The bacterial microcompartment shell protein PduA poses a problem of mixed chemistry. The site spans strands, loops and helices where hydrophobic side chains lie among charged ones, so a binder has to cover nonpolar surface without stranding charges away from water. All structures and effects on binding here are a model's predictions, plausible guesses rather than measurements.

Target sequence: MSDVSELRGSALGFVETQGKTAATLAADAMVKAANVRLVTMQQPGGGIITVIVRGDVGAVKAAVDAGEAAAKVVGKVRSAHVIPRPHDDVEDLLERPPVR

Starting nanobody: EVQLVESGGGVVQPGGSLRLSCAASGFTMSKYIMYWYRQAAGIERELIAYILGPTFTGYVDSVKGRFTISRDNSENTMYLQMNSLRAEDTGLYYCARDSYPFDSDSPSRSDPLHWGQGTLVTVSS

In silico complex, binder last:
């Protein structure tokens, strides 16, 4: 089992950016700002990247704030939110990494 | 009062398309994770799609590439575009809202989702 599976049930933070550069900076800032773990980066298309982190709710809130701020320096943030306790059905889908 | 009203269901032939709508009242849809579930006869209700942000969406494998979830926040309405429909897609389709909005402080996991009444989709040859 990966370390990510052990975070199941914890808070989820996401920052959705336009462009890979903004997403990379967001991800870096998020993991540096608080005790969170980068879970995945999803690419739904159109140059949009979603960075997902997990941890306790306070840490995730701090990480999302930092990631949003960092991403805005170089690009557009389309959304940034915290989900304190994701529904189990969503967790099952979130654990399926996208095929490249 | 929180209300979710699904519409757009109907009878179509295999390979056809339908667009389901979920009109929300009593809350601001963009502040929540929204879901589409379906239930075939004799089977448990299953999650088929979710939407967290404008493009942060997910699908079960059986509908990927055929179904598209979207949300119009100005109309407080969510949609499910269903293409290339198959007999196995027949069922009652529900929209649902997560128990708590984004950025809430301490939600309980035991609280149920908020459900609509469902709209029937029948795919028959």
């Amino acid at each position: 089992m990966s370390d990510v599976s052990e975070l199941r049930g914890s808070a989820l933070g996401f920052v959705e950016t336009q462009g890979k550069t903004a997403a990379t900076l967001a991800a870096d800032a998020m993991v540096k700002a608080a005790n969170v773990r980068l879970v995945t980066m999803q690419q739904p298309g159109g140059g949009i990247i979603t960075v997902i982190v997990r941890g306790d709710v306070g840490a995730v809130k701090a990480a999302v704030d930092a990631g949003e701020a960092a991403a805005k320096v170089v690009g557009k943030v389309r959304s940034a939110h915290v989900i304190p306790r994701p529904h189990d059905d969503v967790e099952d889908l979130l654990e399926r990494p996208p095929v490249r | 009062e929180v209300q979710l009203v699904e519409s757009g269901g109907g009878v179509v032939q295999p390979g056809g398309s339908l667009r389901l709508s979920c009109a929300a009242s009593g809350f601001t849809m963009s502040k929540y994770i929204m879901y589409w579930y379906r239930q075939a006869a004799g089977i448990e209700r299953e999650l088929i799609a979710y939407i967290l942000g404008p493009t942060f969406t997910g699908y079960v494998d059986s509908v990927k590439g055929r179904f598209t979830i979207s949300r119009d926040n100005s109309e407080n309405t969510m949609y499910l575009q269903m293409n290339s429909l198959r007999a196995e897609d027949t069922g009652l389709y529900y929209c649902a809202r997560d128990s708590y909005p984004f950025d809430s402080d301490s939600p309980s996991r035991s609280d149920p989702l908020h459900w609509g009444q469902g709209t029937l989709v029948t795919v028959s040859s």

Residues are numbered sequentially along each chain, not by an antibody scheme, and all substitutions are in the nanobody.

## Round 1: position 54

The first substitution is Pro54 to Glu in CDR2, where proline rests against target Glu16. The variant is predicted to bind more tightly and becomes the current lead. Glu54 keeps that contact, adds a backbone hydrogen bond to Glu16 and forms a salt bridge with target Arg78. The gain plausibly comes from both the charge pair and a backbone NH, which proline lacks.

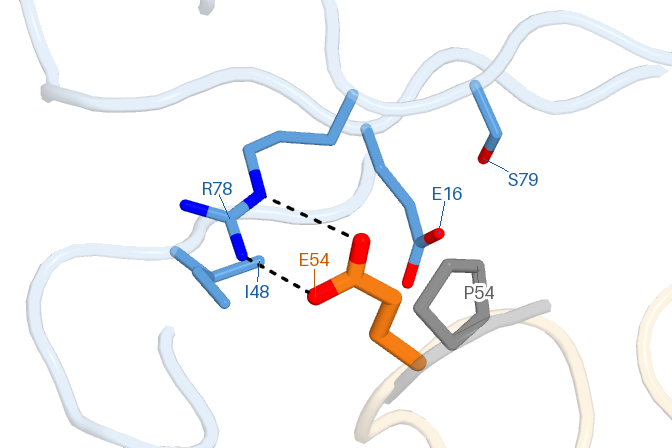
Pro54 to Glu, with the old side chain gray, the new one orange, and target Glu16, Ile48, Arg78 and Ser79 blue. The close-ups each come from a single predicted structure, whose polar contacts are dashed; the text follows the consensus of the predictions, so the two can differ.

## Round 2: positions 52 and 103

Leu52 to Ala in CDR2 comes with Asp103 to Asn in CDR3. The leucine touches target Phe14, while the aspartate hydrogen-bonds to target His81 and the Val82 backbone. Predicted affinity increases, and both substitutions join the current lead.

Ala52 still meets Phe14, and Asn103 keeps the Val82 bonds but releases His81. Binder Phe56 gains contact with target Leu12 and Phe14, and binder Val60 with target Leu93. A smaller residue 52 may let CDR2 settle closer, though neither substitution can be credited alone.

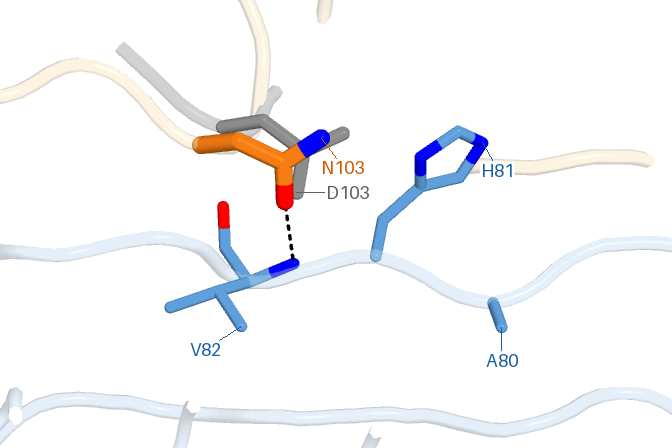
Asp103 to Asn beside target Ala80, His81 and Val82.

## Round 3: positions 54 and 102

Glu54 to Pro is paired with Phe102 to Ile. The glutamate bridges to target Arg78, and the CDR3 ring lies against target Phe14, His81 and Ile83. Predicted binding is much weaker. Proline gives up the salt bridge and backbone hydrogen bond, while Ile102 reaches only His81. Losses at both positions probably contribute.

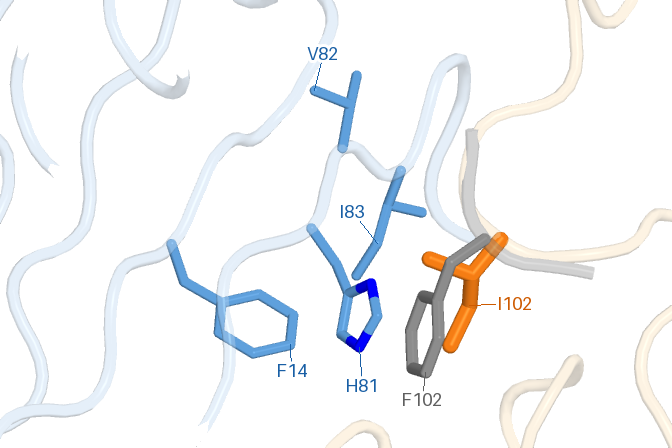
Phe102 to Ile with target Phe14, His81, Val82 and Ile83.

## Round 4: position 58

Gly58 to Leu adds a side chain where CDR2 only grazes target Leu93. Predicted affinity decreases sharply. Leu58 contacts target Leu93 and Leu94, but binder Val60 loses Leu93. The contacts alone do not explain so large a drop; perhaps the bulk crowds the target helix.

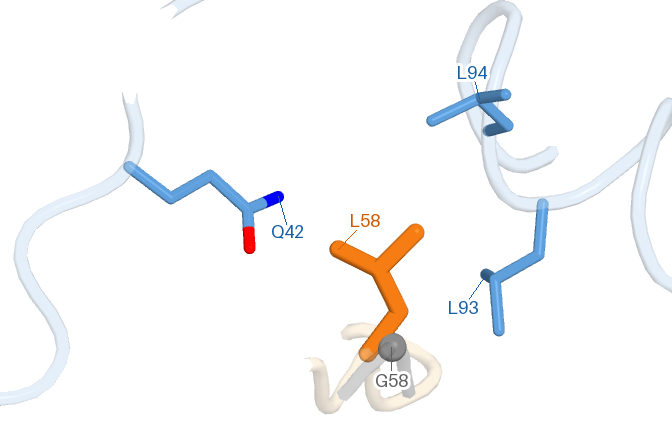
Gly58 to Leu near target Gln42, Leu93 and Leu94.

## Round 5: position 106

Ser106 to Asp alters a CDR3 residue with no persistent target contact. Predicted binding is essentially unchanged, and the current lead stands. Aspartate finds no partner either, so its charge presumably stays in water.

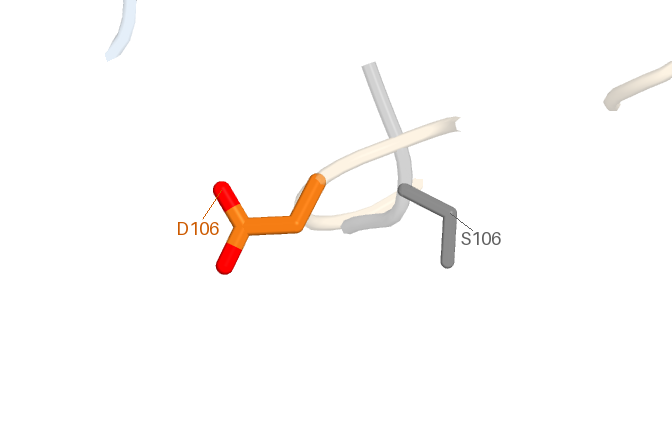
Ser106 to Asp, with no target residue near enough to draw.

## Round 6: position 50

Tyr50 to Lys replaces a CDR2 ring lying on target Val90 and Leu93. The variant is predicted to bind far more weakly. It cannot be placed reliably on the target, so its contacts are unknown. A flexible, charged side chain is probably a poor cover for this hydrophobic helix face.

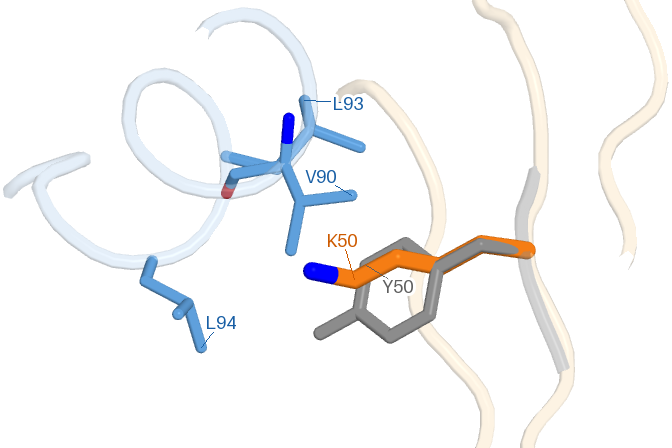
Tyr50 to Lys, overlaid on the earlier design's pose, with target Val90, Leu93 and Leu94.

## Round 7: position 109

Arg109 to Pro changes a CDR3 residue that just brushes target Arg85. Predicted affinity holds about level, and the substitution is not kept. Proline sits against Arg85, while binder Val60 leaves target Leu93. Removing a like charge may offer little because the two arginines hardly meet in the current lead.

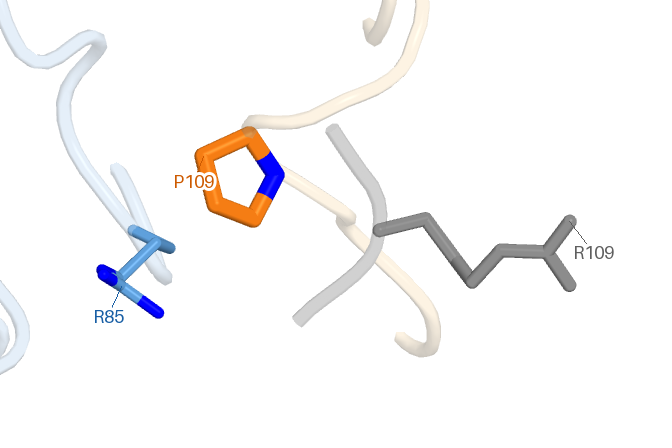
Arg109 to Pro by target Arg85, with the old binder overlaid on the new pose.

## Round 8: position 53

Gly53 to Glu enlarges a CDR2 residue that skims target Phe14, Glu16 and Ser79. Predicted binding is far weaker. The glutamate contacts Phe14 and Ser79 and hydrogen-bonds to target His81, but binder Glu54 and Thr55 lose their backbone hydrogen bonds to Glu16. The side chain seems to gain its contacts by displacing the loop.

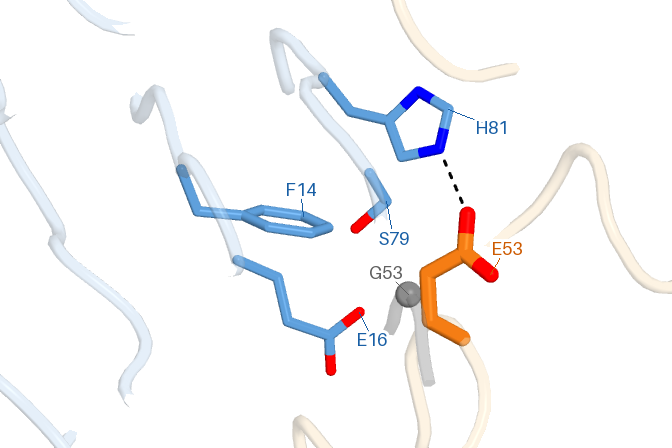
Gly53 to Glu among target Phe14, Glu16, Ser79 and His81.

## Round 9: positions 56 and 107

Phe56 to Asn accompanies Pro107 to Asp. The CDR2 ring nestles among target Leu12, Phe14, Gln42, Thr50 and Ile52, and the CDR3 proline meets target Pro84. Predicted affinity decreases greatly, and no dependable pose emerges. A small amide is unlikely to fill the ring's largely nonpolar seat, although Asp107 may share the blame.

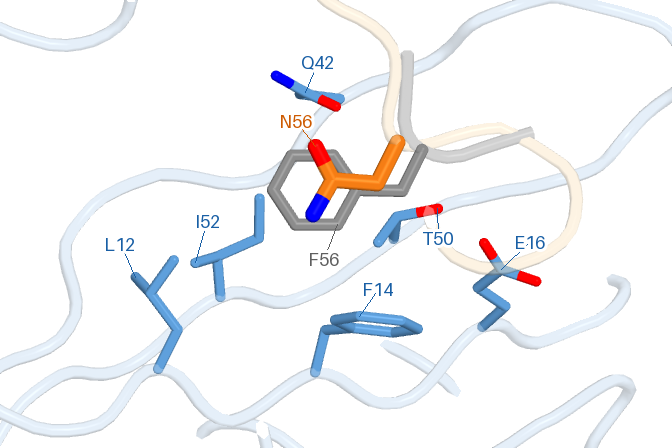
Phe56 to Asn with target Leu12, Phe14, Gln42, Thr50 and Ile52.

## Round 10: positions 50 and 113

This round combines Tyr50 to Arg with Leu113 to Asp. Tyrosine covers target Val90 and Leu93, and the CDR3 leucine touches target His87. The variant is predicted to bind much more weakly, with its placement uncertain. As with lysine in round 6, a charge replacing Tyr50 could suffice, so the effect of Asp113 is unresolved.

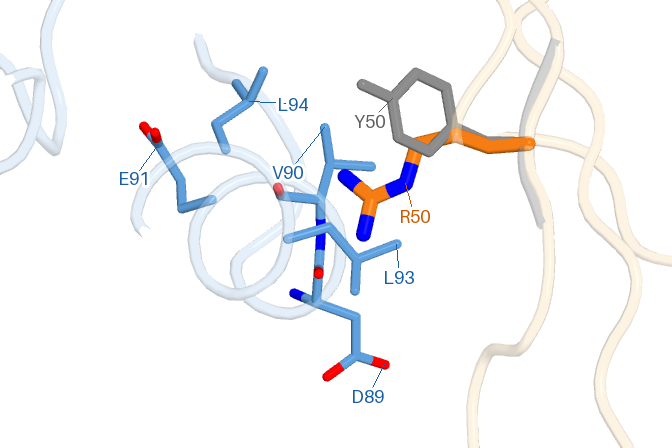
Tyr50 to Arg, overlaid on the earlier design's pose, near target Asp89, Val90 and Leu93.

## Round 11: position 105

Asp105 to Glu lengthens the CDR3 acid that pairs with target Lys61. Predicted binding barely moves, and aspartate stays. The salt bridge persists, suggesting that the flexible lysine accommodates either length.

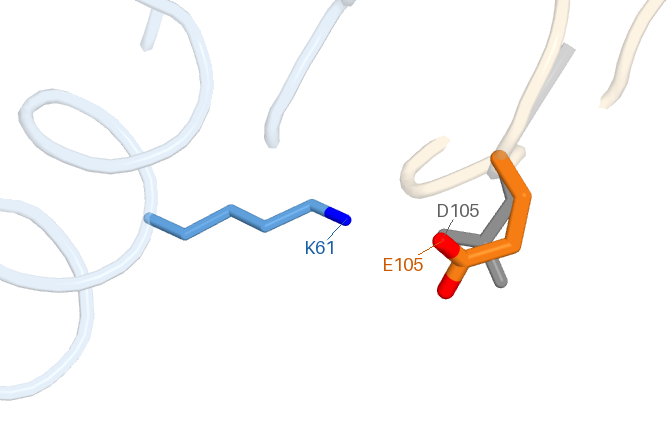
Asp105 to Glu beside target Lys61.

## Round 12: positions 54 and 56

Glu54 to Asp shortens the partner of target Arg78, and Phe56 to Ile removes the ring seated by target Leu12, Phe14 and Ile52. A large decrease in predicted affinity follows, without a trustworthy pose. Charge and hydrophobicity are conserved, so reach or shape probably matters at one or both positions.

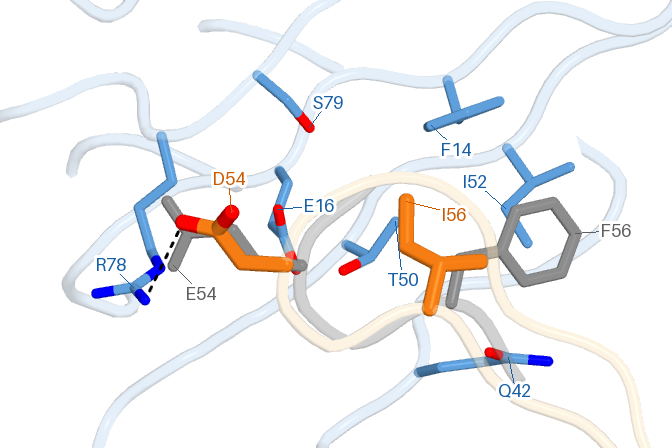
Phe56 to Ile and Glu54 to Asp, with target Phe14, Glu16, Ile52 and Arg78.

## Round 13: positions 59 and 103

Tyr59 to Ile comes with Asn103 to Phe. The CDR2 tyrosine scarcely reaches target Leu93, and the asparagine bonds to the backbone of target Val82. Predicted binding is comparable, and neither substitution is retained. Ile59 remains peripheral. Phe103 preserves the backbone pairing and lies against target Lys61, His81 and Val82, while binder Phe102 loses target Phe14. Position 103 may be tolerant because it attaches through its main chain.

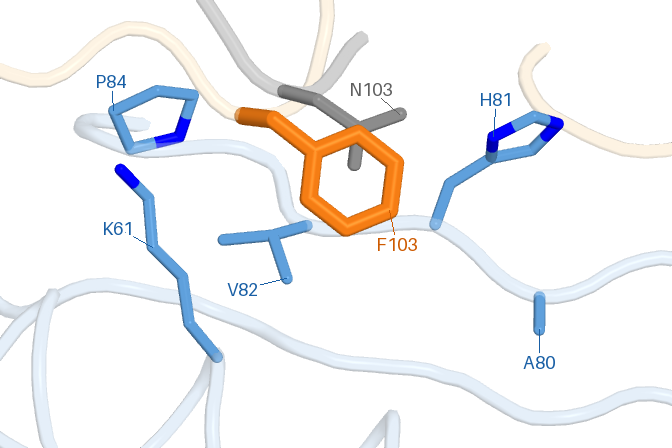
Asn103 to Phe near target Lys61, His81 and Val82.

## Round 14: positions 53 and 103

Gly53 to Phe is tried with Asn103 to Met. The glycine lightly touches target Phe14, Glu16 and Ser79, and the asparagine pairs with target Val82. Predicted binding is much weaker. Met103 keeps the backbone pairing. Phe53 contacts target Phe14, Glu16 and His81, but binder Ala52 loses Phe14 and binder Glu54 loses its backbone bond to Glu16. The resemblance to round 8 points to bulk at 53 as the likelier cause.

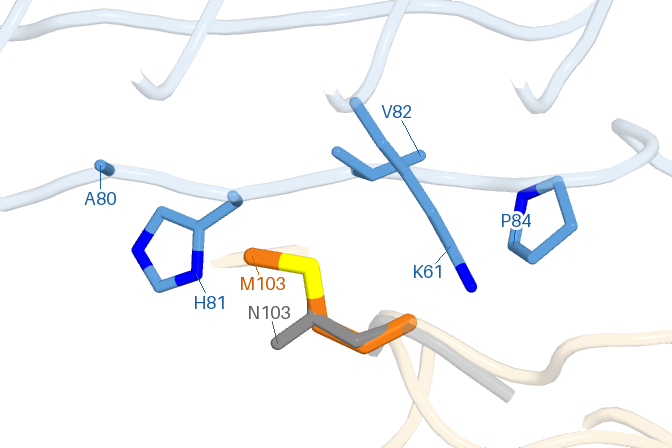
Asn103 to Met near target Lys61, His81 and Val82.

## Round 15: position 52

Ala52 to Ile enlarges a side chain resting on target Phe14. Predicted affinity decreases steeply. The isoleucine also reaches target Ile83, but binder Phe56 loses target Leu12 and Phe14, and binder Glu54 approaches the like charge of target Glu16. Branching next to the backbone may distort CDR2 more than the original leucine does.

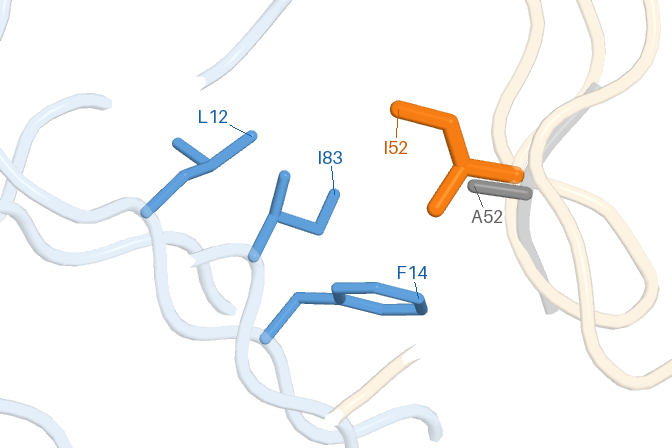
Ala52 to Ile with target Leu12, Phe14 and Ile83.

## Round 16: positions 33 and 55

Ile33 to Val in CDR1 accompanies Thr55 to Arg in CDR2. Isoleucine touches target Ile83, while threonine hydrogen-bonds to target Glu16 and meets target Pro44. Predicted affinity is little changed, so the current lead remains. Val33 still reaches Ile83. Arg55 loses the side-chain hydrogen bond but keeps the backbone one and adds contact with target Ile48, possibly an even trade.

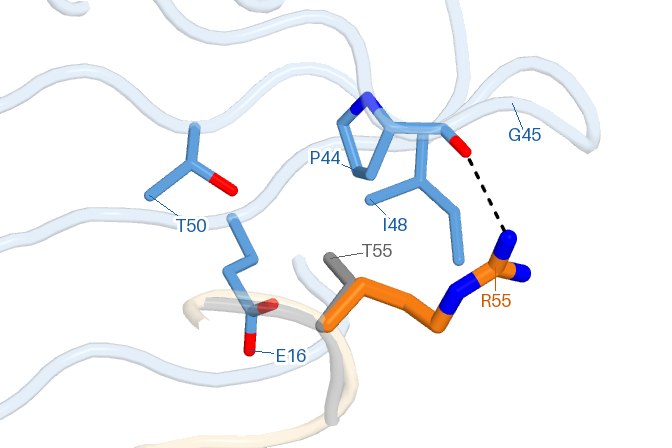
Thr55 to Arg by target Glu16, Pro44 and Ile48.

## Round 17: positions 59 and 107

Tyr59 to Phe is combined with Pro107 to Leu. The tyrosine grazes target Leu93, and the proline rests on target Pro84. Predicted binding stays about the same, and neither is adopted. Phe59 remains marginal, while Leu107 keeps Pro84 and adds target Val57. Extra nonpolar contact here appears to bring little.

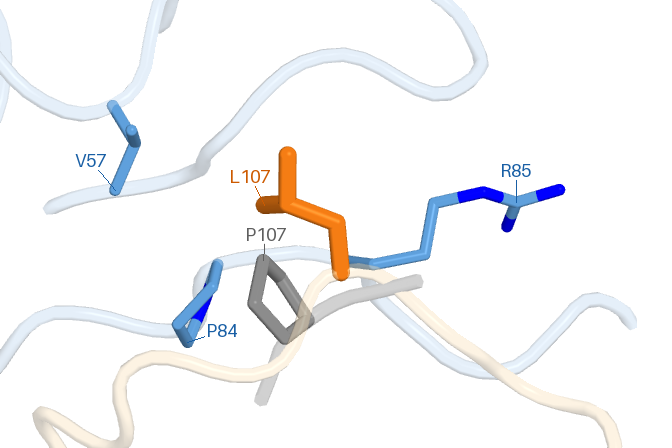
Pro107 to Leu near target Val57, Pro84 and Arg85.

## The resulting design

The best design overall comes from round 2 and carries Leu52 to Ala, Pro54 to Glu and Asp103 to Asn. It is predicted to bind much more tightly than the start, with moderate confidence in the modelled interface.

Final sequence: EVQLVESGGGVVQPGGSLRLSCAASGFTMSKYIMYWYRQAAGIERELIAYIAGETFTGYVDSVKGRFTISRDNSENTMYLQMNSLRAEDTGLYYCARDSYPFNSDSPSRSDPLHWGQGTLVTVSS

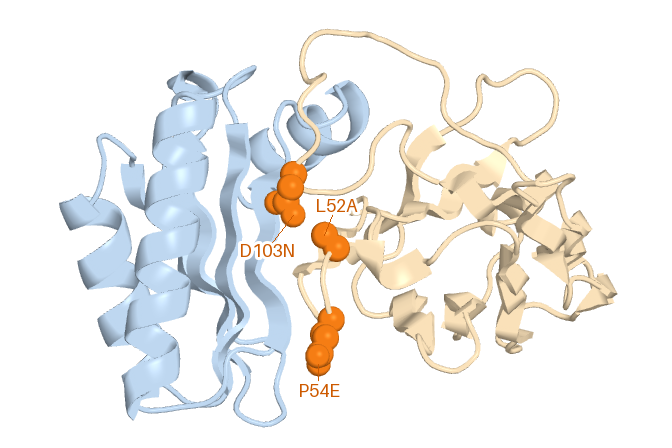
The final complex, with the target pale blue, the binder pale orange and side chains that differ from the start as orange spheres.

## What PduA asks of a binder

The predictions favor aromatic cover for the target's hydrophobic patches: binder Tyr50 on the helix bearing Val90 and Leu93 and, judging from paired substitutions, binder Phe56 and Phe102 around target Phe14. They also favor a close-fitting CDR2, with alanine at 52, glycine at 53, backbone hydrogen bonds to target Glu16, and a glutamate at 54 that reaches target Arg78.

In CDR3, backbone pairing with target Val82 survives varied side chains at 103, and either acid at 105 suits target Lys61. Binder positions 33, 55, 59, 106 and 109 accept the substitutions tried without predicted gain, as 107 does leucine. The models argue against positive charge at 50 and added bulk at 52, 53 or 58, where new contacts come at the expense of those made by neighboring residues.